# Fitting a helical minibinder to an EF-hand protein

The target, a eukaryotic EF-hand domain-containing protein, offers a site where methionines, leucines and phenylalanines lie beside numerous carboxylates. A partner must cover the nonpolar surface while accommodating charges that are costly to remove from water. Here that partner is a 92-residue minibinder that meets the site with two helices.

Target sequence: MGDVLNNDQIVELQEAFSLFDRDGDGCITVEELATVIRSLDQNPTEEELQDMITEVDSDGNGTIEFTEFLNLMAKKMKDTDAEEELKEAFKVFDKDQNGYISANELRHVMINLGEKLTDEEVEQMIKEADLDGDGQVNFDEFVKMMMNV

Starting binder sequence: GRRRELRRRIRELKEEFDRLFAEYRVILLAFGFLREILERQLRRSGGREARRIREEQRAVEREADRQVLEVLGKMWLVHYRIRKAERELARL

Predicted structure:
Amino acid sequence: MGDVLNNDQIVELQEAFSLFDRDGDGCITVEELATVIRSLDQNPTEEELQDMITEVDSDGNGTIEFTEFLNLMAKKMKDTDAEEELKEAFKVFDKDQNGYISANELRHVMINLGEKLTDEEVEQMIKEADLDGDGQVNFDEFVKMMMNV
Amino acid sequence: GRRRELRRRIRELKEEFDRLFAEYRVILLAFGFLREILERQLRRSGGREARRIREEQRAVEREADRQVLEVLGKMWLVHYRIRKAERELARL
Repeated sequence: MGDVLNNDQIVELQEAFSLFDRDGDGCITVEELATVIRSLDQNPTEEELQDMITEVDSDGNGTIEFTEFLNLMAKKMKDTDAEEELKEAFKVFDKDQNGYISANELRHVMINLGEKLTDEEVEQMIKEADLDGDGQVNFDEFVKMMMNV
Repeated sequence: GRRRELRRRIRELKEEFDRLFAEYRVILLAFGFLREILERQLRRSGGREARRIREEQRAVEREADRQVLEVLGKMWLVHYRIRKAERELARL
């Protein structure tokens, strides 16, 4: 697949761009970028925000257009290994970085999602993913669960 | 009957799983964009400016982790519900 993106990838890129381009005018402005960064409890100066736009604004018009966004992200999509992405996602669950997801870690996630699962239900979720029966979910089991639905 | 109802539910859960997986990929793309911008900005910076950019990078990563955990947690829950419904169907 050289540098050509398929339709599904373009749709996903359009959806990602829309998270920034709130008014749907096809451009990410300083104000839209500021809104996103401030939602992360950061307080960038206007100069910092302008520098961020300048990093990707190839035509110098002070905004980031979808074409510029697409060009930037197409390189990353070409270089991305799906298994490596899931390995990074596994690390988010595995707070101890011990290579396994425990019932306690899963329970924490479910509570944060607002799900009222019993201890038995959490243990059953682990058991369904736990192919080798050790009571925890390793990377291979996690990947299999995510890819085989 | 009950069998048809379970098949319908399994189909709906699989559709929900697919929607969540697409949402996951969109999250990765959006935060990947922010990462790239900040990495480029950092390469041109030093001293106090670089320290502030690294703080912003950490904030981006914290939020990315939060959103990734949320969507993948939902996917795990849906997977479990699919498996549970499949076991019930097999008993009929």

Binding has not been measured, and every structure and outcome described here is computed. Edits always refer to the binder, and target residues are identified as such. Each variant is built on the current lead, initially the starting binder, and compared with it.

## 1. H79→F/Y80→W

With H79→F/Y80→W, predicted affinity goes up. On helix 2, F79 keeps the histidine's contact with target M145 and trades target V149 for E128. W80 retains the tyrosine's packing against target Q124 and M125 and extends it to E121 and E128. Larger rings plausibly cover more of these long side chains, though neither edit is tested alone. Both enter the current lead.

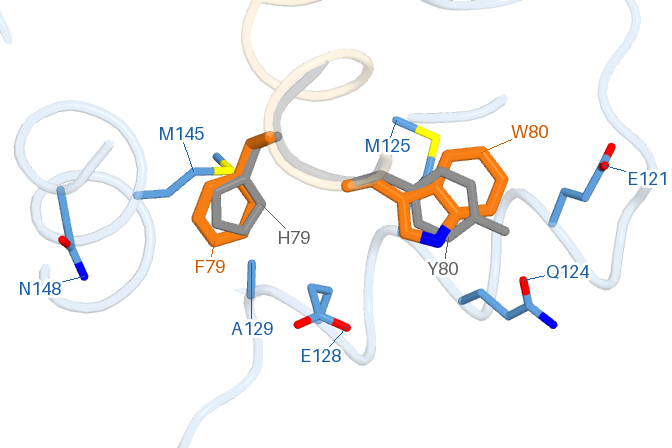
H79→F/Y80→W near target E121, M125, E128 and M145, with old side chains gray, new ones orange and target residues blue. In every panel, a dashed line is a polar contact in that particular model; a bond that most other predictions lack is treated as absent in the text.

## 2. L72→E/F79→Y

According to the prediction, the L72→E/F79→Y variant binds worse than the current lead. Binder L72, on helix 2, rests against target A89, F93 and M146, and glutamate loses the last of these. Y79 keeps target M145 but shifts from E128 to V149. A carboxylate in nonpolar surroundings is a likely cost, although the tyrosine may contribute. Neither edit is kept.

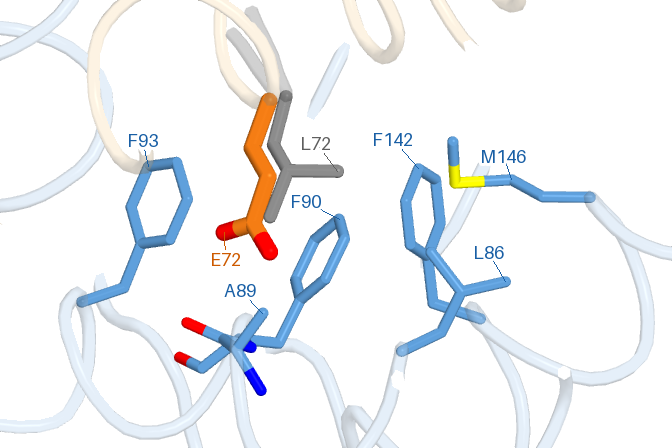
L72→E among target A89, F93, F142 and M146.

## 3. Q41→L/I53→V

What Q41→L/I53→V does, in essence, is leave predicted binding as it was. On helix 1, Q41 hydrogen-bonds to the backbone of target E48, whereas leucine lies against target M52. On helix 2, I53 has no consistent partner, and valine only grazes target E48. The new packing may simply offset the lost bond. The current lead stands.

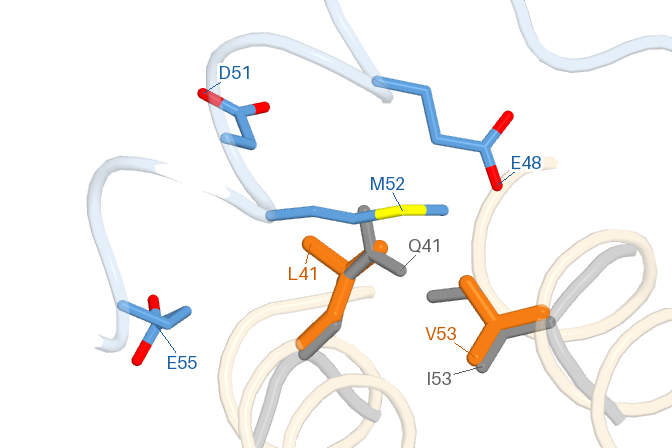
Q41→L/I53→V with target E48, D51, M52 and E55.

## 4. E63→R/W80→I

Summed up briefly, the prediction for E63→R/W80→I is far worse. In the current lead, these helix 2 residues meet separate regions: E63 touches target L40, and W80 covers target E121, Q124, M125 and E128. The variant cannot be placed reliably, so its contacts offer no explanation. Branched isoleucine may be a poor substitute for a flat ring, but the charge reversal could also matter. Both edits are dropped.

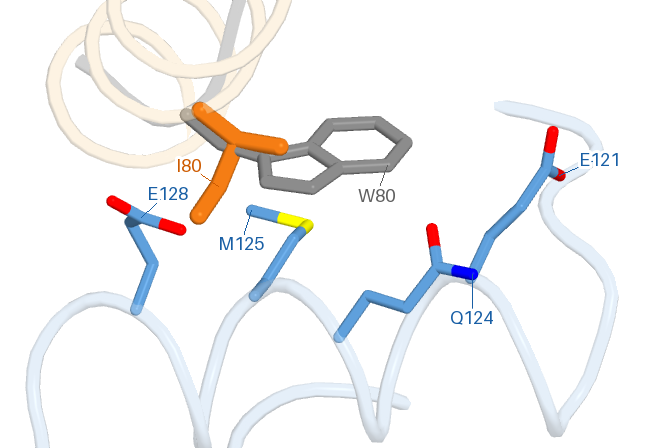
W80→I, laid onto the earlier design's pose, beside target E121, Q124, M125 and E128.

## 5. L34→K/M75→Y

With L34→K/M75→Y, predicted affinity goes sharply down. Before the edits, L34 on helix 1 contacts target F20, and M75 on helix 2 contacts target M146; afterward, no dependable binding arrangement emerges. Lysine would bring charge to an oily patch, and tyrosine would replace a pliable chain with a rigid ring. Either could be responsible, and neither is retained.

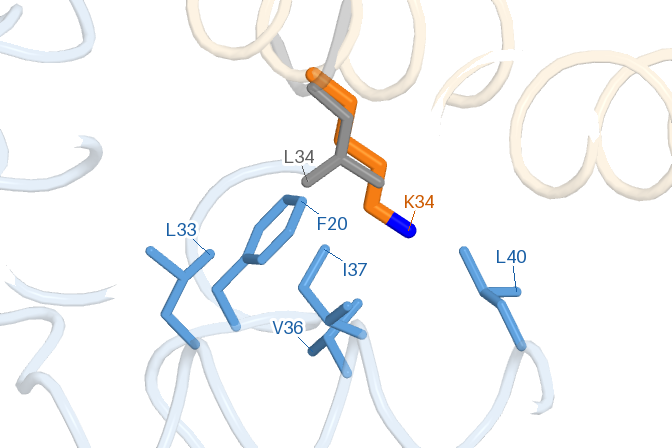
L34→K, superimposed on the earlier design's pose, near target F20, L33, V36, I37 and L40.

## 6. V60→S/R87→K

The V60→S/R87→K variant is predicted to bind much like the current lead. On helix 2, serine only brushes target L40, where valine made fuller contact, while lysine preserves arginine's salt bridge to target E128. Binder A30 also loses touch with target F20. The conserved charge seems sufficient at 87, and the valine appears dispensable. The current lead is unchanged.

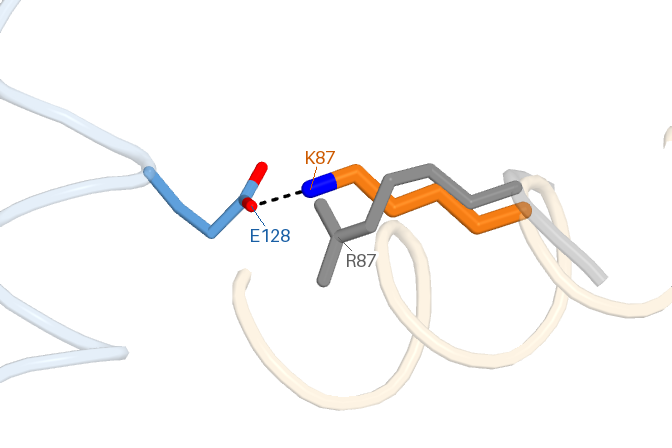
R87→K beside target E128.

## 7. Q41→W

Essentially, Q41→W leaves modelled binding where it was. Tryptophan gives up the hydrogen bond to the backbone of target E48 and spreads over target E48, D51 and M52, while binder I37 gains target V56. As with leucine here, added packing may only repay the lost polar interaction. The edit is not adopted at this step.

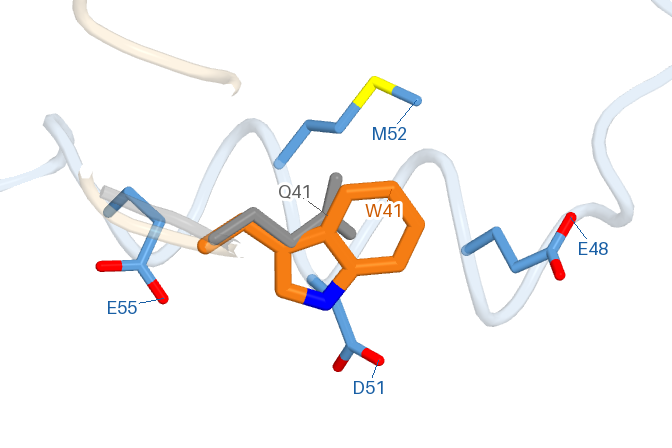
Q41→W against target E48, D51, M52 and E55.

## 8. L34→V/L72→E

In short, the computed verdict on L34→V/L72→E is much worse. The original leucines meet target F20 from position 34 and target A89, F93 and M146 from position 72. The variant's placement is too uncertain to assign new contacts. Burying glutamate is again a suspect, and the shorter valine may reach target F20 poorly, but their effects cannot be separated. Both are discarded.

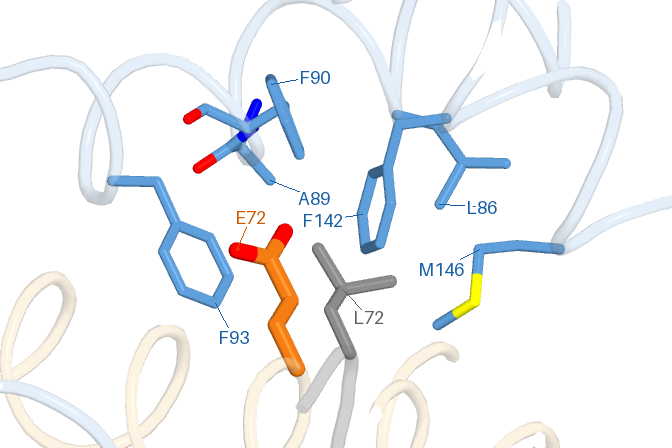
L72→E with target L86, A89, F93 and M146.

## 9. E56→Y

With E56→Y, predicted affinity rises. Binder E56, on helix 2, touches target Q42 but holds its negative charge near target E48. Tyrosine keeps the Q42 contact, adds packing against target P44, E48 and M52, and hydrogen-bonds to E48. The gain belongs to this edit alone, probably because it turns a repulsion into an attraction while covering more surface. Y56 joins the current lead.

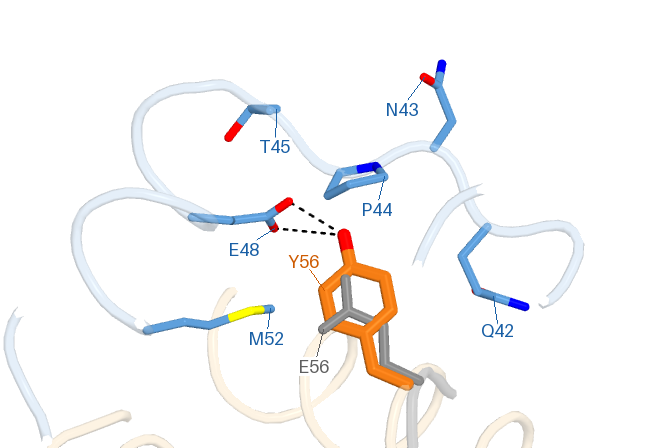
E56→Y among target Q42, P44, E48 and M52.

## 10. R52→V/K74→E

According to the prediction, R52→V/K74→E binds about as well as the current lead. Both positions lie on helix 2. R52 forms a salt bridge with target E48 and a hydrogen bond to the backbone of target N43; valine loses both and scarcely reaches E48. Position 74 contacts target L113 with either charge. Competition from water may limit the value of the arginine's bonds. Neither edit is carried forward.

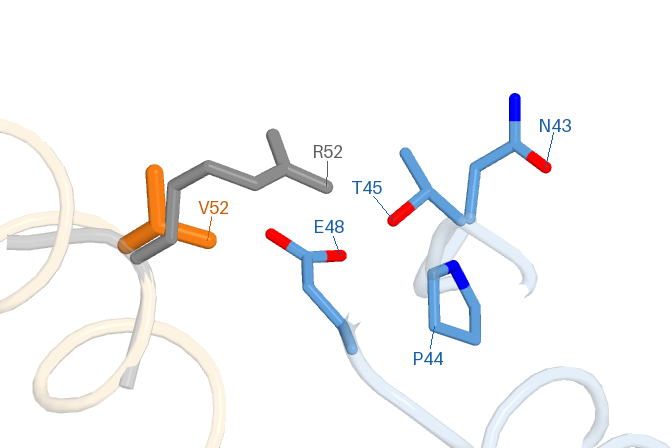
R52→V near target N43, P44, T45 and E48.

## 11. Q41→W/L72→G

What Q41→W/L72→G does is strengthen predicted binding. W41 exchanges glutamine's backbone hydrogen bond for packing across target E48, D51, M52 and E55. G72 surrenders most of leucine's contact, leaving only a faint touch on target F93 and M146. Elsewhere, binder F21 gains target L86 and M146, and binder Y24 moves from target L86 to E85.

Q41→W alone is neutral in variant 7, before Y56 is present. The gain could therefore reflect that new neighbor, a resettling permitted by glycine, or both. The two edits pass into the current lead.

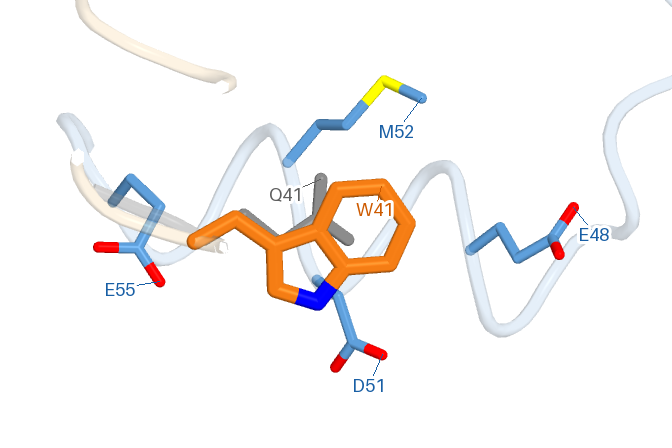
Q41→W alongside target E48, D51, M52 and E55.

## 12. F79→R/W80→H

In a word, the prediction for F79→R/W80→H is better. F79 lies against target E128, M145 and V149; arginine contacts target M145 and N148 and hydrogen-bonds to the backbone of M145 and M146. H80 keeps tryptophan's packing on target E121, Q124 and M125, adds E128, and hydrogen-bonds to both glutamates. Side chains that combine packing with hydrogen bonding seem to suit this polar edge, though the credit cannot be divided. Both edits are kept.

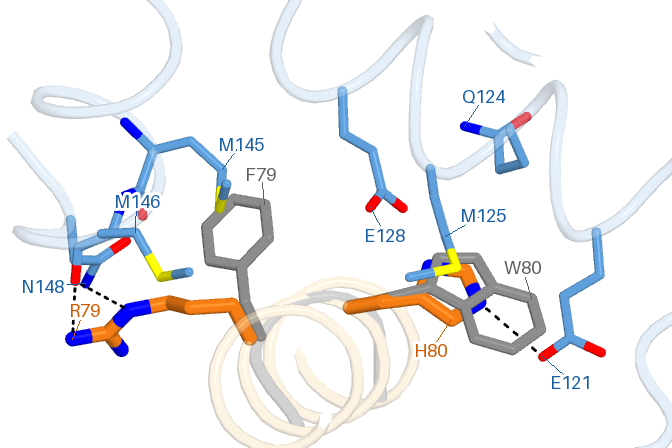
F79→R/W80→H with target E121, E128, M145, M146 and N148.

## 13. R79→W

With R79→W, predicted affinity goes down. Tryptophan still bonds to the backbone of target M145 and lies against target E128, A129 and M145, but loses the M146 bond and the N148 contact. Binder H80 also loses target Q124. Arginine's flexible, positively charged donor probably matches the backbone carbonyls at this helix end better than an indole does. R79 stays.

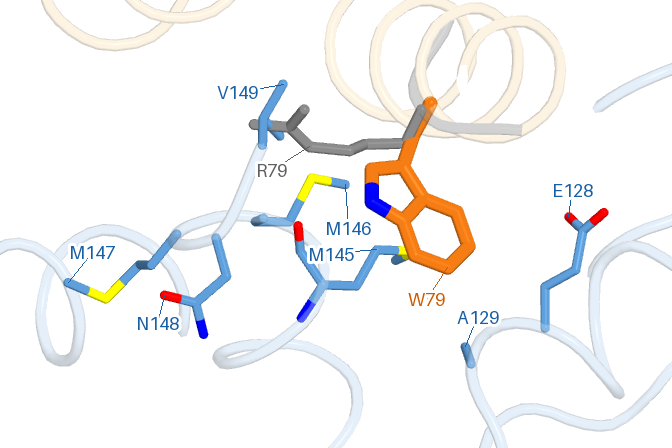
R79→W near target E128, A129, M145, M146 and N148.

## 14. Y56→F/R79→D

The Y56→F/R79→D variant is predicted to bind far worse than the current lead. Phenylalanine preserves tyrosine's packing but lacks the hydroxyl that bonds to target E48. Aspartate touches target M145 and V149, forfeits arginine's backbone bonds and sets a negative charge near target E128. Lost hydrogen bonds and new repulsion probably compound one another. Neither edit is kept.

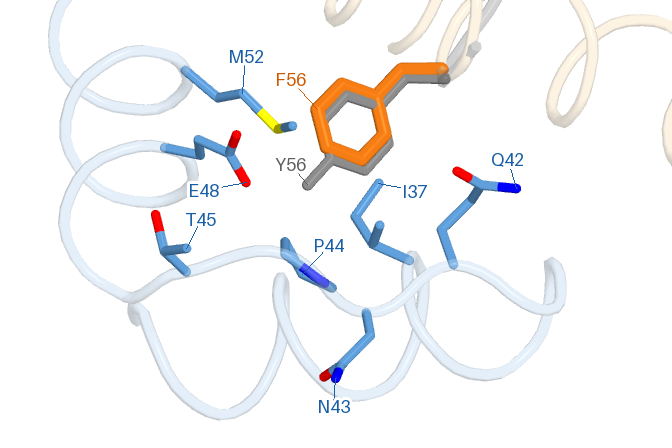
Y56→F among target I37, Q42, P44, E48 and M52.

## 15. R52→Q/V68→P

In essence, R52→Q/V68→P greatly reduces predicted binding. Glutamine loses arginine's bonds to target N43 and E48. V68, within helix 2, sits against target E88, A89 and V92, whereas proline hardly meets A89. Since variant 10 tolerates losing R52, suspicion falls on proline, which lacks the amide hydrogen that a regular helix needs. The current lead is retained.

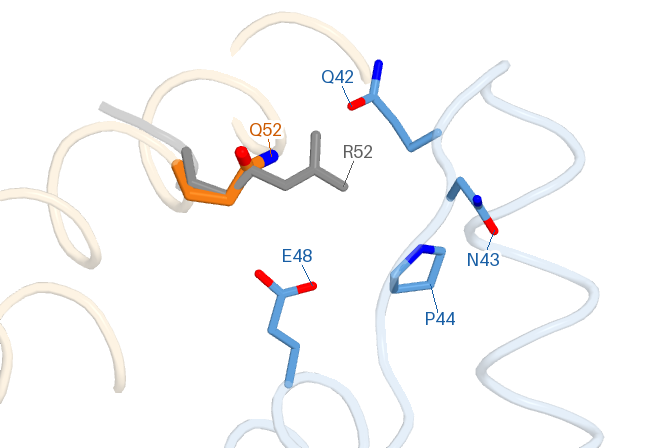
R52→Q beside target Q42, N43, P44 and E48.

## What this target asks of a binder

The best design overall is variant 12, which carries Q41→W/E56→Y/L72→G/H79→R/Y80→H relative to the start. It is predicted to bind far better than the starting binder, and its interface is modelled with confidence.

Final binder sequence: GRRRELRRRIRELKEEFDRLFAEYRVILLAFGFLREILERWLRRSGGREARRIREYQRAVEREADRQVLEVGGKMWLVRHRIRKAERELARL

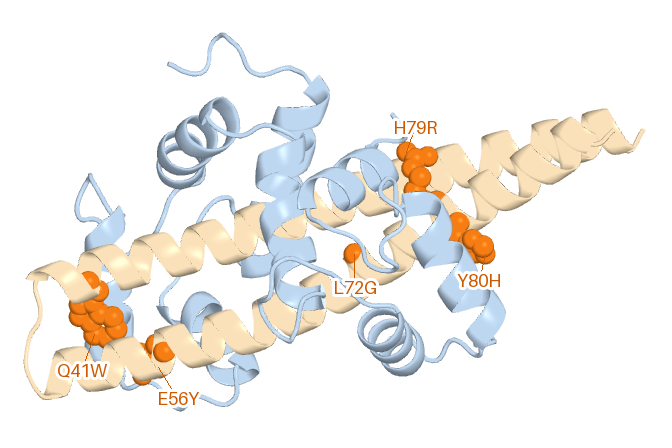
The whole final complex, with the target pale blue, the binder pale orange and side chains that differ from the start as orange spheres.

The predictions favor a nonpolar center. Binder F33 sits among target F20, I28, F69 and M73, and binder W76 among target F93, L106, M125 and M145. Neither is edited, so their importance is inferred from contacts alone. Binder L34, V68 and M75 add hydrophobic packing and seem best preserved, although the evidence comes from paired edits.

At the acidic margins, the predictions favor side chains that both pack and donate hydrogen bonds: tyrosine at 56 facing target E48, arginine at 79 facing the backbone of target M145 and M146, and, alongside it, histidine at 80 between target E121 and E128. Tryptophan at 41 is favored in the company of Y56 and G72, while binder positions 52, 53, 60, 74 and 87 each tolerate a substitution.

The paired edits suggest avoiding charge at binder positions 34 and 72, a carboxylate at 79, loss of the ring at 80, and proline within helix 2. Extra bulk alone does not ensure stronger predicted binding; what appears to count is how well a side chain matches the groups it faces.